Side-chain replacements in a nanobody against TusB

The target is the sulfurtransferase complex subunit TusB from Acinetobacter.

Target sequence: MSDQTLYLIQSDYAATAPVLDQLAQLHASDDQVVLMGESVLYLDHAFVQQLPQVYILRNDAEILISPLSENIALLDYSEFADLCLKFSRCISMK

Starting nanobody sequence: EVQLVESGGRLVRTGGSLRLSCAASGLTGDTLLQSWFRQAPGKEREVVADIMSSTGGTSHADFVKGRFTISRDNAKNTVYLQMNSLKPEDTAVYYCARLVSTGIIVPFHWGQGTQVTVSS

A model of the two together, with the target as the first chain:
């Protein structure tokens, strides 16, 4: 189990910009981020683009127009479950 | 406190079927994911199937596709795993799990497991 934090971004479209600003202040270099639901519409946010890796669920990605940048990885639900198991701390931000 | 209780595990012959149940109680947050895992002797726990709670969408591991089906009954807070065409390599302790948000922290909750044994 990792000592790193996994952040689950579950905010509505309108709330996601301030949530990402808050995350940028909290995020350590080894922490991982999953954008969920409407928050996936913020892939062009400066902080998201700077991260070496951002995860999104394949089902949520259906609302996006391709292509995705190289730092975006798609997860199915089983891969999401495995990812969550690897972290000692998962934090939801809404 | 969230409690998950599996039932239905037993000895069954190759080619047989089983249905596992996982009843949840004490739910105090938002469930994000509902899953079945299994752990065979000497192996690491591995995901078998999942339901994304928000959409009801499901996912199954490749080694069980076409044979196992996850489902749920939200009125009973119960998740099921229908297991068909069982093989000896399916022998394992099966665990249900839920990823539950308590507002900020999002822990996994685990049942105690139910043993499935498939004889040749």
């Amino acid at each position: 189990m990792s000592d790193q934090t996994l952040y689950l971004i579950q905010s509505d479209y309108a709330a996601t910009a301030p949530v990402l600003d808050q995350l940028a202040q909290l995020h350590a270099s080894d922490d991982q981020v999953v954008l969920m639901g409407e928050s996936v519409l913020y892939l062009d946010h400066a902080f998201v683009q700077q991260l070496p890796q951002v995860y999104i669920l394949r089902n949520d990605a259906e609302i996006l127009i391709s292509p995705l940048s190289e730092n975006i990885a798609l997860l199915d639900y089983s891969e999401f479950a495995d990812l969550c198991l690897k972290f000692s701390r998962c934090i939801s931000m809404k | 406190e969230v409690q998950l209780v599996e039932s239905g595990g037993r000895l069954v012959r190759t080619g047989g079927s089983l249905r596992l149940s996982c009843a949840a109680s004490g739910l105090t947050g938002d469930t994000l994911l509902q899953s079945w895992f299994r752990q065979a002797p000497g192996k690491e726990r591995e995901v078998v199937a999942d339901i994304m709670s928000s959409t009801g969408g499901t996912s199954h591991a490749d080694f069980v596709k076409g044979r196992f089906t996850i489902s749920r009954d939200n009125a009973k807070n119960t998740v099921y795993l229908q297991m068909n065409s069982l093989k000896p390599e399916d022998t394992a302790v099966y665990y249900c799990a839920r990823l539950v948000s308590t507002g900020i922290i999002v822990p996994f909750h685990w049942g105690q497991g139910t043993q499935v044994t498939v004889s040749s």

All structures and outcomes here are computed, and none comes from an experiment.

We begin with Ile105Leu, in the nanobody's CDR3, and this candidate performs about the same in silico as the starting design, our baseline. Isoleucine only grazes the target's Cys90, and leucine brushes Arg89, Cys90 and Ile91 just as lightly. Neither side chain seems to contribute much, and we keep Ile105.

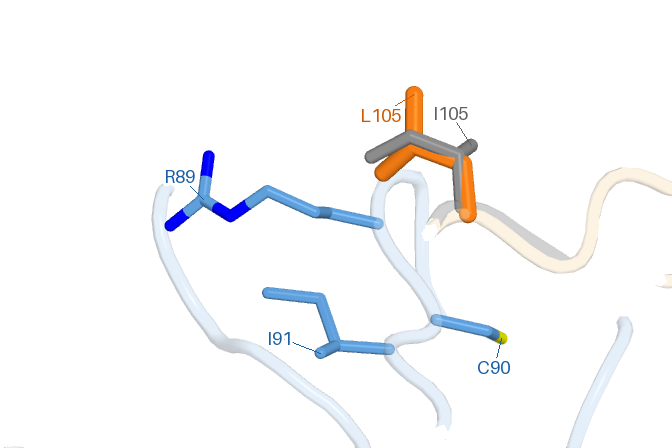
Ile105Leu, with the old side chain in gray, the new one in orange and the target's Arg89, Cys90 and Ile91 in blue. Dashes in these pictures mark polar contacts in a single prediction; the text counts only contacts that most of the models share.

The next candidate pairs two CDR2 replacements, Asp50Asn and Thr55Asn, and it outperforms the baseline in silico. Asp50 rests against Tyr77 and Ser78 on a target helix, hydrogen bonding to both the side chain and the backbone of Ser78. Asn50 keeps the Tyr77 packing and the bond to the serine side chain, while Asn55 bonds to Tyr77 as threonine does. The nanobody's Ser59 loses its own bond to Ser78.

Extra hydrogen bonds therefore cannot explain the gain. A neutral amide may be easier to bury than a charged aspartate, but we cannot separate the two replacements. Both go into the baseline.

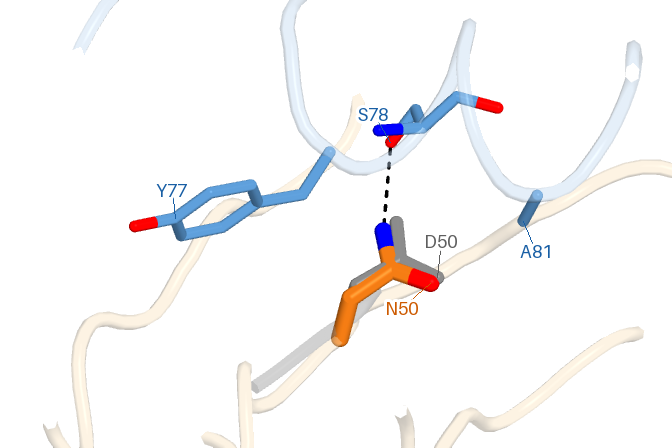
Asp50Asn beside the target's Tyr77, Ser78 and Ala81.

In CDR1, Asp30Glu together with Ser35Arg underperforms in silico by a wide margin. In the baseline, Asp30 forms a salt bridge with the target's Lys94, and Ser35 just reaches its Ala81. The candidate cannot be placed reliably on the target, so its contacts are unknown. Glutamate keeps the charge while arginine adds both charge and bulk, which makes crowding at position 35 plausible, though either replacement could be responsible. We keep neither.

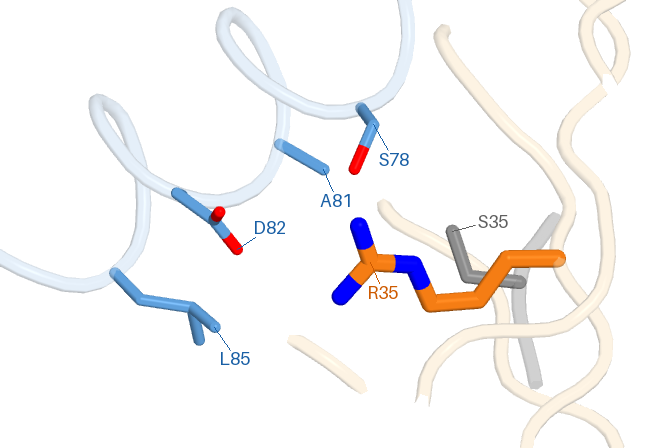
Ser35Arg with the target's Ser78, Ala81, Asp82 and Leu85.

With Phe108Val, in CDR3, the nanobody underperforms the baseline in silico. The phenylalanine ring lies across Ala81, Cys84 and Leu85, a nonpolar patch on the target helix. The valine model is too uncertain to read, but so short a side chain probably cannot cover that patch. Phenylalanine stays.

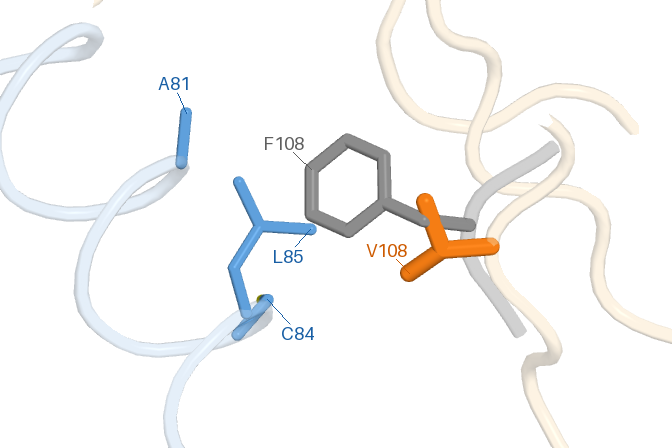
Phe108Val near the target's Ala81, Cys84 and Leu85.

In the same loop, Ile104Gly outperforms the baseline in silico. Isoleucine leans on the target's Ile91 and makes a backbone-to-backbone hydrogen bond with Ser92, both in a strand. Glycine gives up the packing and keeps the bond, which needs no side chain. Lost packing does not explain an improvement, although glycine's flexibility may let the loop settle against the strand with less strain. We carry Gly104 forward.

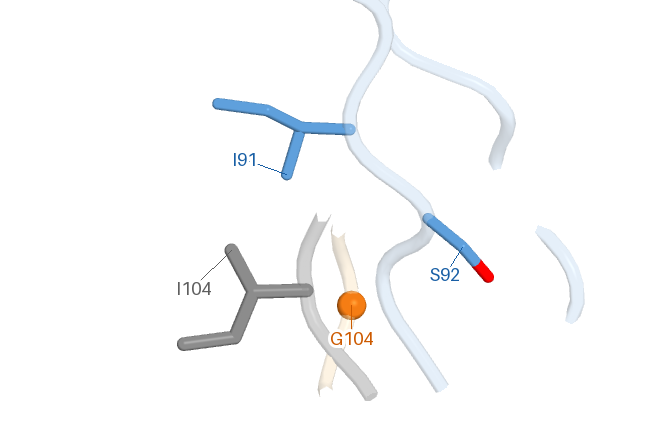
Ile104Gly alongside the target's Ile91 and Ser92.

Two residues along, Val106Ile underperforms severely in silico. Valine nestles among the target's strand residues Leu8, Cys90, Ile91 and Ser92, and its backbone hydrogen bonds to that of Cys90. Isoleucine is only one carbon larger, yet it yields no dependable model of the complex. The likely reading is that this site has little spare room, and we retain valine.

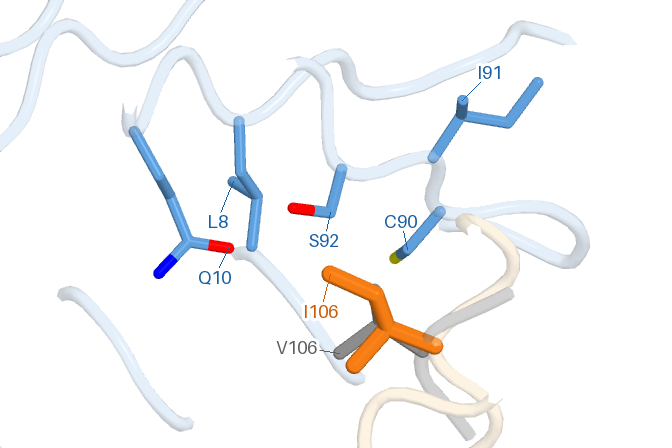
Val106Ile among the target's Leu8, Gln10, Cys90, Ile91 and Ser92.

Now take Leu99Arg, near the start of CDR3. In silico, it greatly underperforms the baseline. Leucine makes nonpolar contact with the target's Phe80 and Cys84, whereas the arginine candidate has no trustworthy placement. Burying a long, charged side chain against these residues would presumably cost it its surrounding water without offering an opposite charge in return. Leu99 remains.

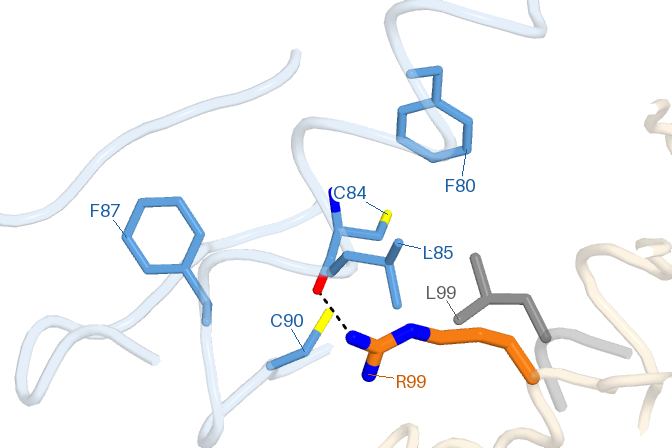
Leu99Arg with the target's Phe80, Cys84, Leu85, Phe87 and Cys90.

Back in CDR2, the candidate carrying Asn55Ile underperforms heavily in silico. Asparagine hydrogen bonds to the target's Tyr77. The isoleucine side chain cannot, and it lies against the target's Asn59 instead. Elsewhere, the nanobody's Met52 gains contact with the target's Leu57, and its Ser59 recovers the bond to Ser78, but these additions do not rescue the candidate. That suggests a polar partner for Tyr77 is worth more here than added packing, and we keep Asn55.

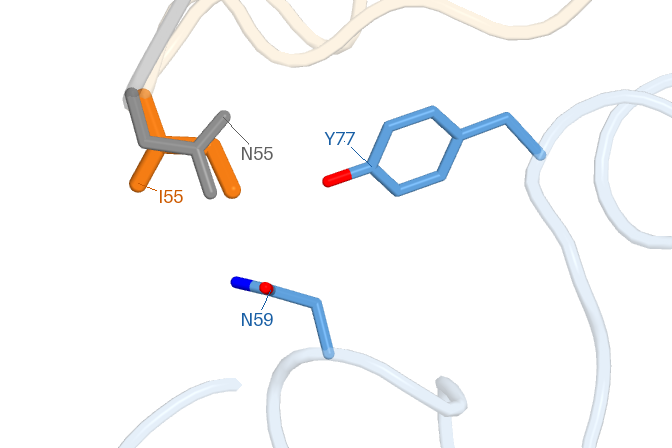
Asn55Ile beside the target's Asn59 and Tyr77.

We return to position 108 with Phe108Thr, which underperforms the baseline in silico by a long way. The ring that covers the target's Ala81, Cys84 and Leu85 is gone, and no convincing arrangement of the complex emerges. Threonine is about as small as valine and also polar, so it probably suits this nonpolar surface even less. The baseline is unchanged.

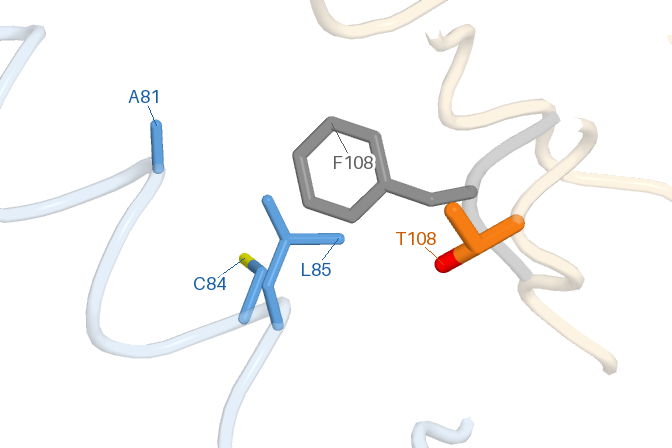
Phe108Thr near the target's Ala81, Cys84 and Leu85.

The CDR1 replacement Leu32Ile gives a candidate that outperforms the baseline in silico. Leucine touches the target's Gln10, and isoleucine holds that contact while also reaching Phe80. Other residues shift too: the nanobody's Met52 picks up the target's Met36, while its Val106 loses contact with the target's Leu8 in this model. Leucine and isoleucine differ only in where they branch, so the benefit seems to come from shape, perhaps a closer fit around Phe80. Ile32 joins the baseline.

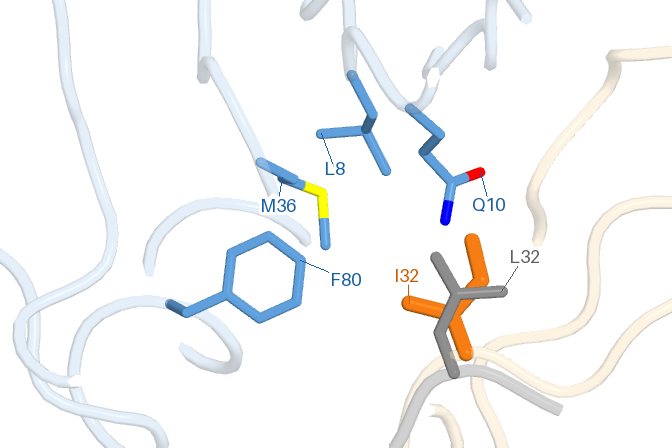
Leu32Ile with the target's Leu8, Gln10, Met36 and Phe80.

Next door, Leu33Lys underperforms sharply in silico. Leucine sits against the target's Phe80 and Ala81, and with lysine the predicted complex is too doubtful to assign contacts. As at nanobody position 99, the likely trouble is a charge pressed against the hydrophobic face of the helix. We stay with Leu33.

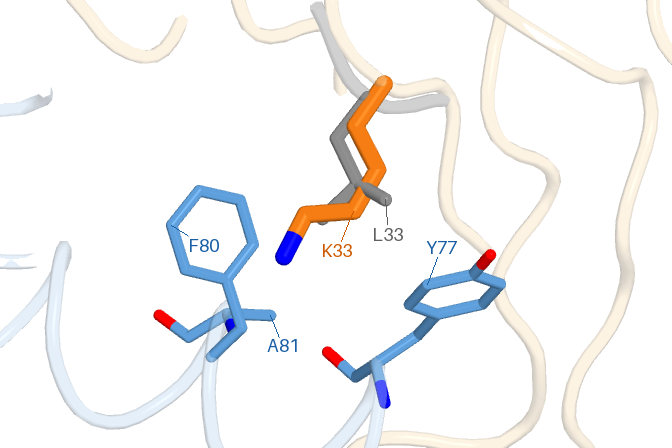
Leu33Lys, laid onto the earlier design's pose, with the target's Tyr77, Phe80 and Ala81.

Then comes Phe108Tyr, and in silico this candidate outperforms the baseline. Phenylalanine meets the target's Ala81, Cys84 and Leu85 through packing alone. Tyrosine keeps a ring against Cys84 and Leu85 and forms a hydrogen bond to the backbone of Ala81. Its hydroxyl appears to add a polar anchor while preserving the coverage that the smaller side chains lack. We adopt Tyr108.

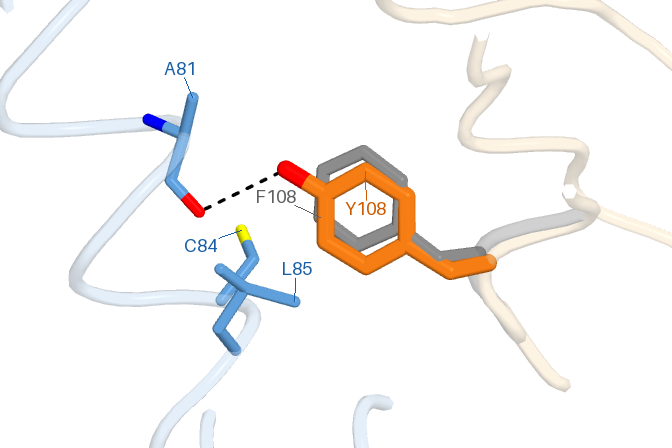
Phe108Tyr near the target's Ala81, Cys84 and Leu85.

The candidate with Asn50Tyr, in CDR2, strongly underperforms in silico. Asparagine fits against the target's Tyr77 and hydrogen bonds to Ser78, while the tyrosine version finds no reliable position on the target. Both aspartate and asparagine can be accommodated here, so the large ring probably crowds the helix. Asn50 stays.

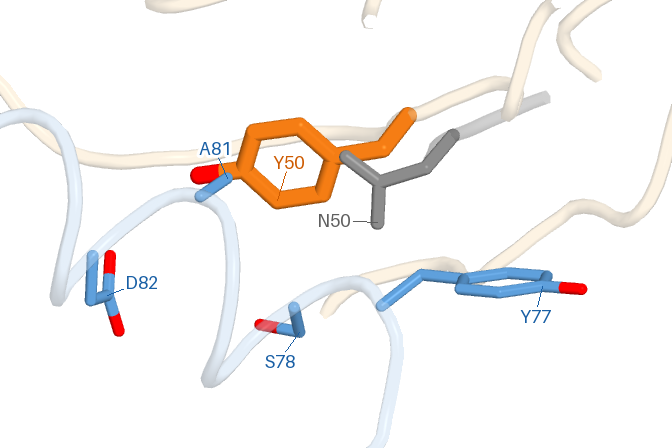
Asn50Tyr beside the target's Tyr77, Ser78, Ala81 and Asp82.

With Tyr108Leu, the design underperforms in silico, and the drop is large. Leucine still contacts the target's Leu85, but loses tyrosine's packing against Cys84 and its bond to the Ala81 backbone. Farther off, the nanobody's Met52 leaves the target's Met36, and its Ser59 regains the bond to Ser78. Hydrophobicity alone seems insufficient, and the replacements at position 108 together point to a need for the reach and flat face of an aromatic ring. We keep tyrosine.

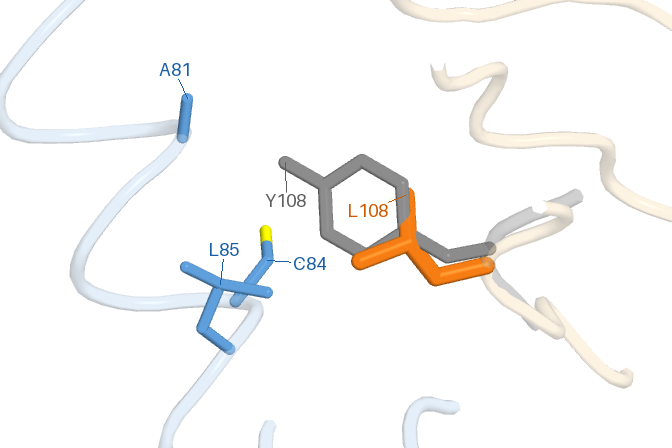
Tyr108Leu near the target's Ala81, Cys84 and Leu85.

Val106Thr, in CDR3, comes out about level with the baseline in silico. In the current baseline, valine again touches the target's Leu8, along with Cys90, Ile91 and Ser92. Threonine packs only against Cys90, but preserves the backbone bond to it and adds a hydrogen bond to the Ser92 backbone. That bond may offset the lost packing, and threonine, unlike isoleucine, closely matches valine in size. With no clear gain, Val106 remains.

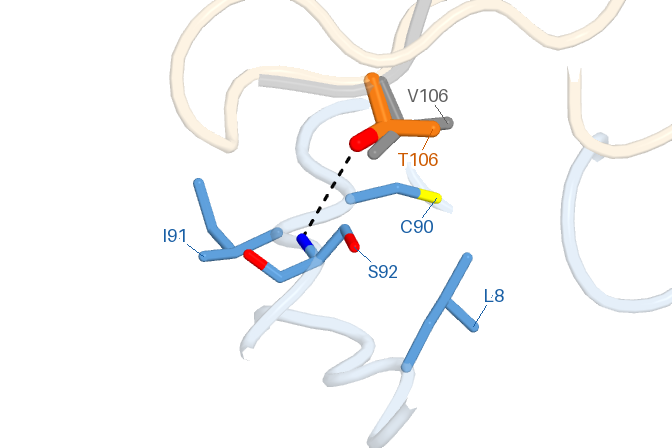
Val106Thr among the target's Leu8, Cys90, Ile91 and Ser92.

Another CDR2 candidate, Asn55His, underperforms the baseline in silico. Both asparagine and histidine hydrogen bond to the target's Tyr77, so the contacts do not account for the difference. The bulkier ring may fit less comfortably, while keeping the bond could be why the setback is milder than with isoleucine. We retain asparagine.

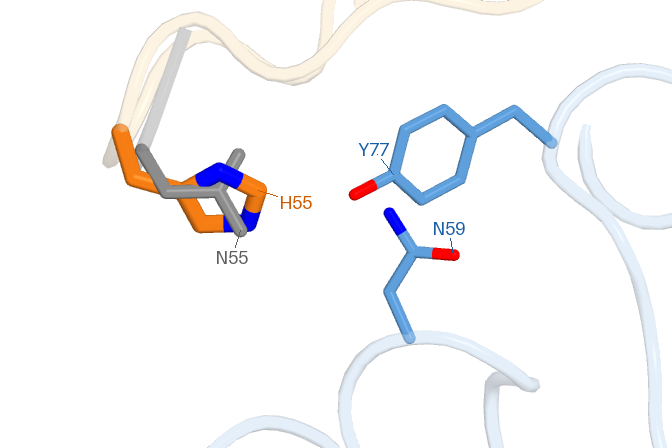
Asn55His beside the target's Asn59 and Tyr77.

In the same loop, Met52Ile underperforms in silico. Methionine stretches across the target's Met36, Tyr77 and Phe80. Isoleucine reaches only Tyr77, and the nanobody's Asn55 also loses its bond to that tyrosine. A shorter, branched side chain apparently cannot fill the space as flexible methionine does, and Met52 stays.

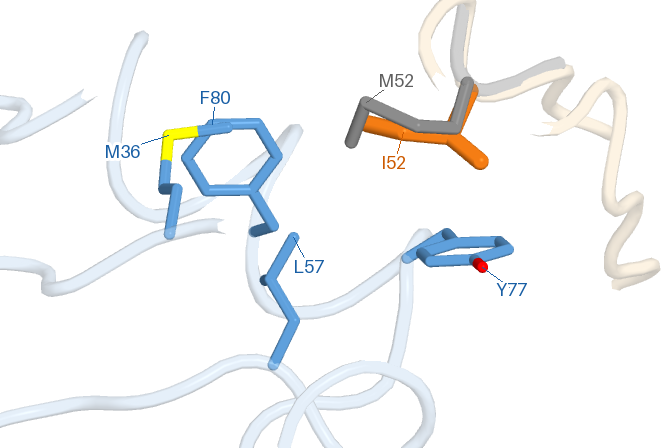
Met52Ile with the target's Met36, Leu57, Tyr77 and Phe80.

At that same position, Met52His underperforms in silico by a large margin. Whereas methionine has defined contacts with the target's Met36, Tyr77 and Phe80, the histidine complex cannot be modelled with confidence. A rigid, polar ring is probably a poor match for this largely nonpolar space. The baseline keeps methionine.

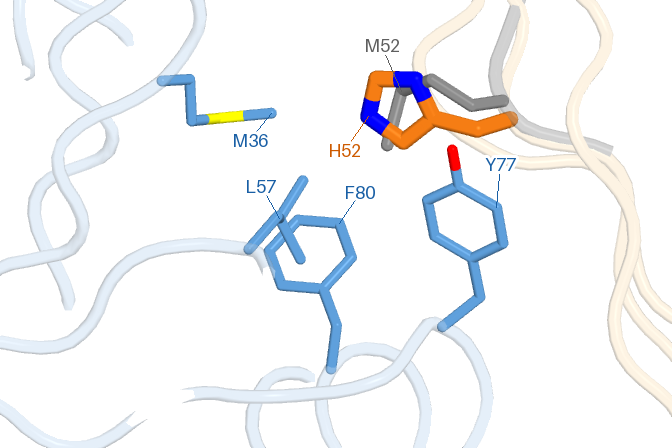
Met52His with the target's Met36, Leu57, Tyr77 and Phe80.

The best design overall carries Leu32Ile, Asp50Asn, Thr55Asn, Ile104Gly and Phe108Tyr. It far outperforms the starting nanobody in silico, and its interface is predicted with confidence.

Final nanobody sequence: EVQLVESGGRLVRTGGSLRLSCAASGLTGDTILQSWFRQAPGKEREVVANIMSSNGGTSHADFVKGRFTISRDNAKNTVYLQMNSLKPEDTAVYYCARLVSTGGIVPYHWGQGTQVTVSS

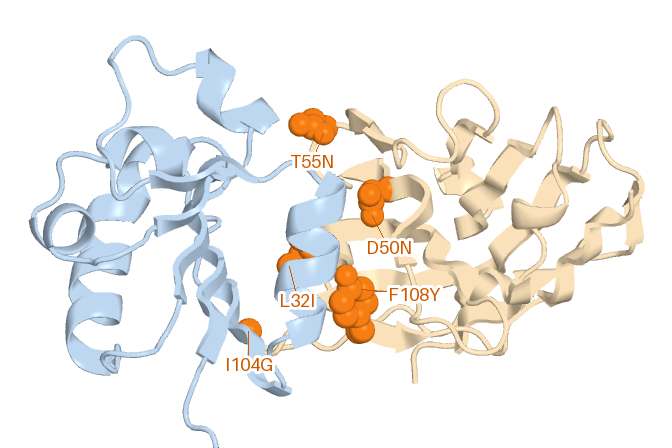
The whole final complex, with TusB in pale blue, the nanobody in pale orange and the side chains that differ from the start as orange spheres.

So what does TusB want from a binder? The predictions favor well-fitted nonpolar side chains over its helical face at Phe80, Ala81, Cys84 and Leu85. On the nanobody, that means isoleucine at 32, leucines at 33 and 99, and a long, flexible methionine at 52, with the framework's Phe37 and Trp110 also covering the target's Leu85. Position 108 does best with an aromatic ring, especially tyrosine, which also bonds to the helix backbone.

Around the target's Tyr77 and Ser78, they favor compact, neutral hydrogen-bonding side chains, with asparagines at nanobody positions 50 and 55 the best pair tried. Along the target's strand, CDR3 bonds through its backbone to Cys90 and Ser92, and fares best with glycine at 104 and something the size of valine or threonine at 106. The nanobody's Asp30 keeps a salt bridge to Lys94, though its value is never tested alone.

The replacements to avoid, by these predictions, are positive charges at nanobody positions 33 and 99, added bulk at 50 and 106, isoleucine or histidine at 52 and 55, and loss of the ring at 108.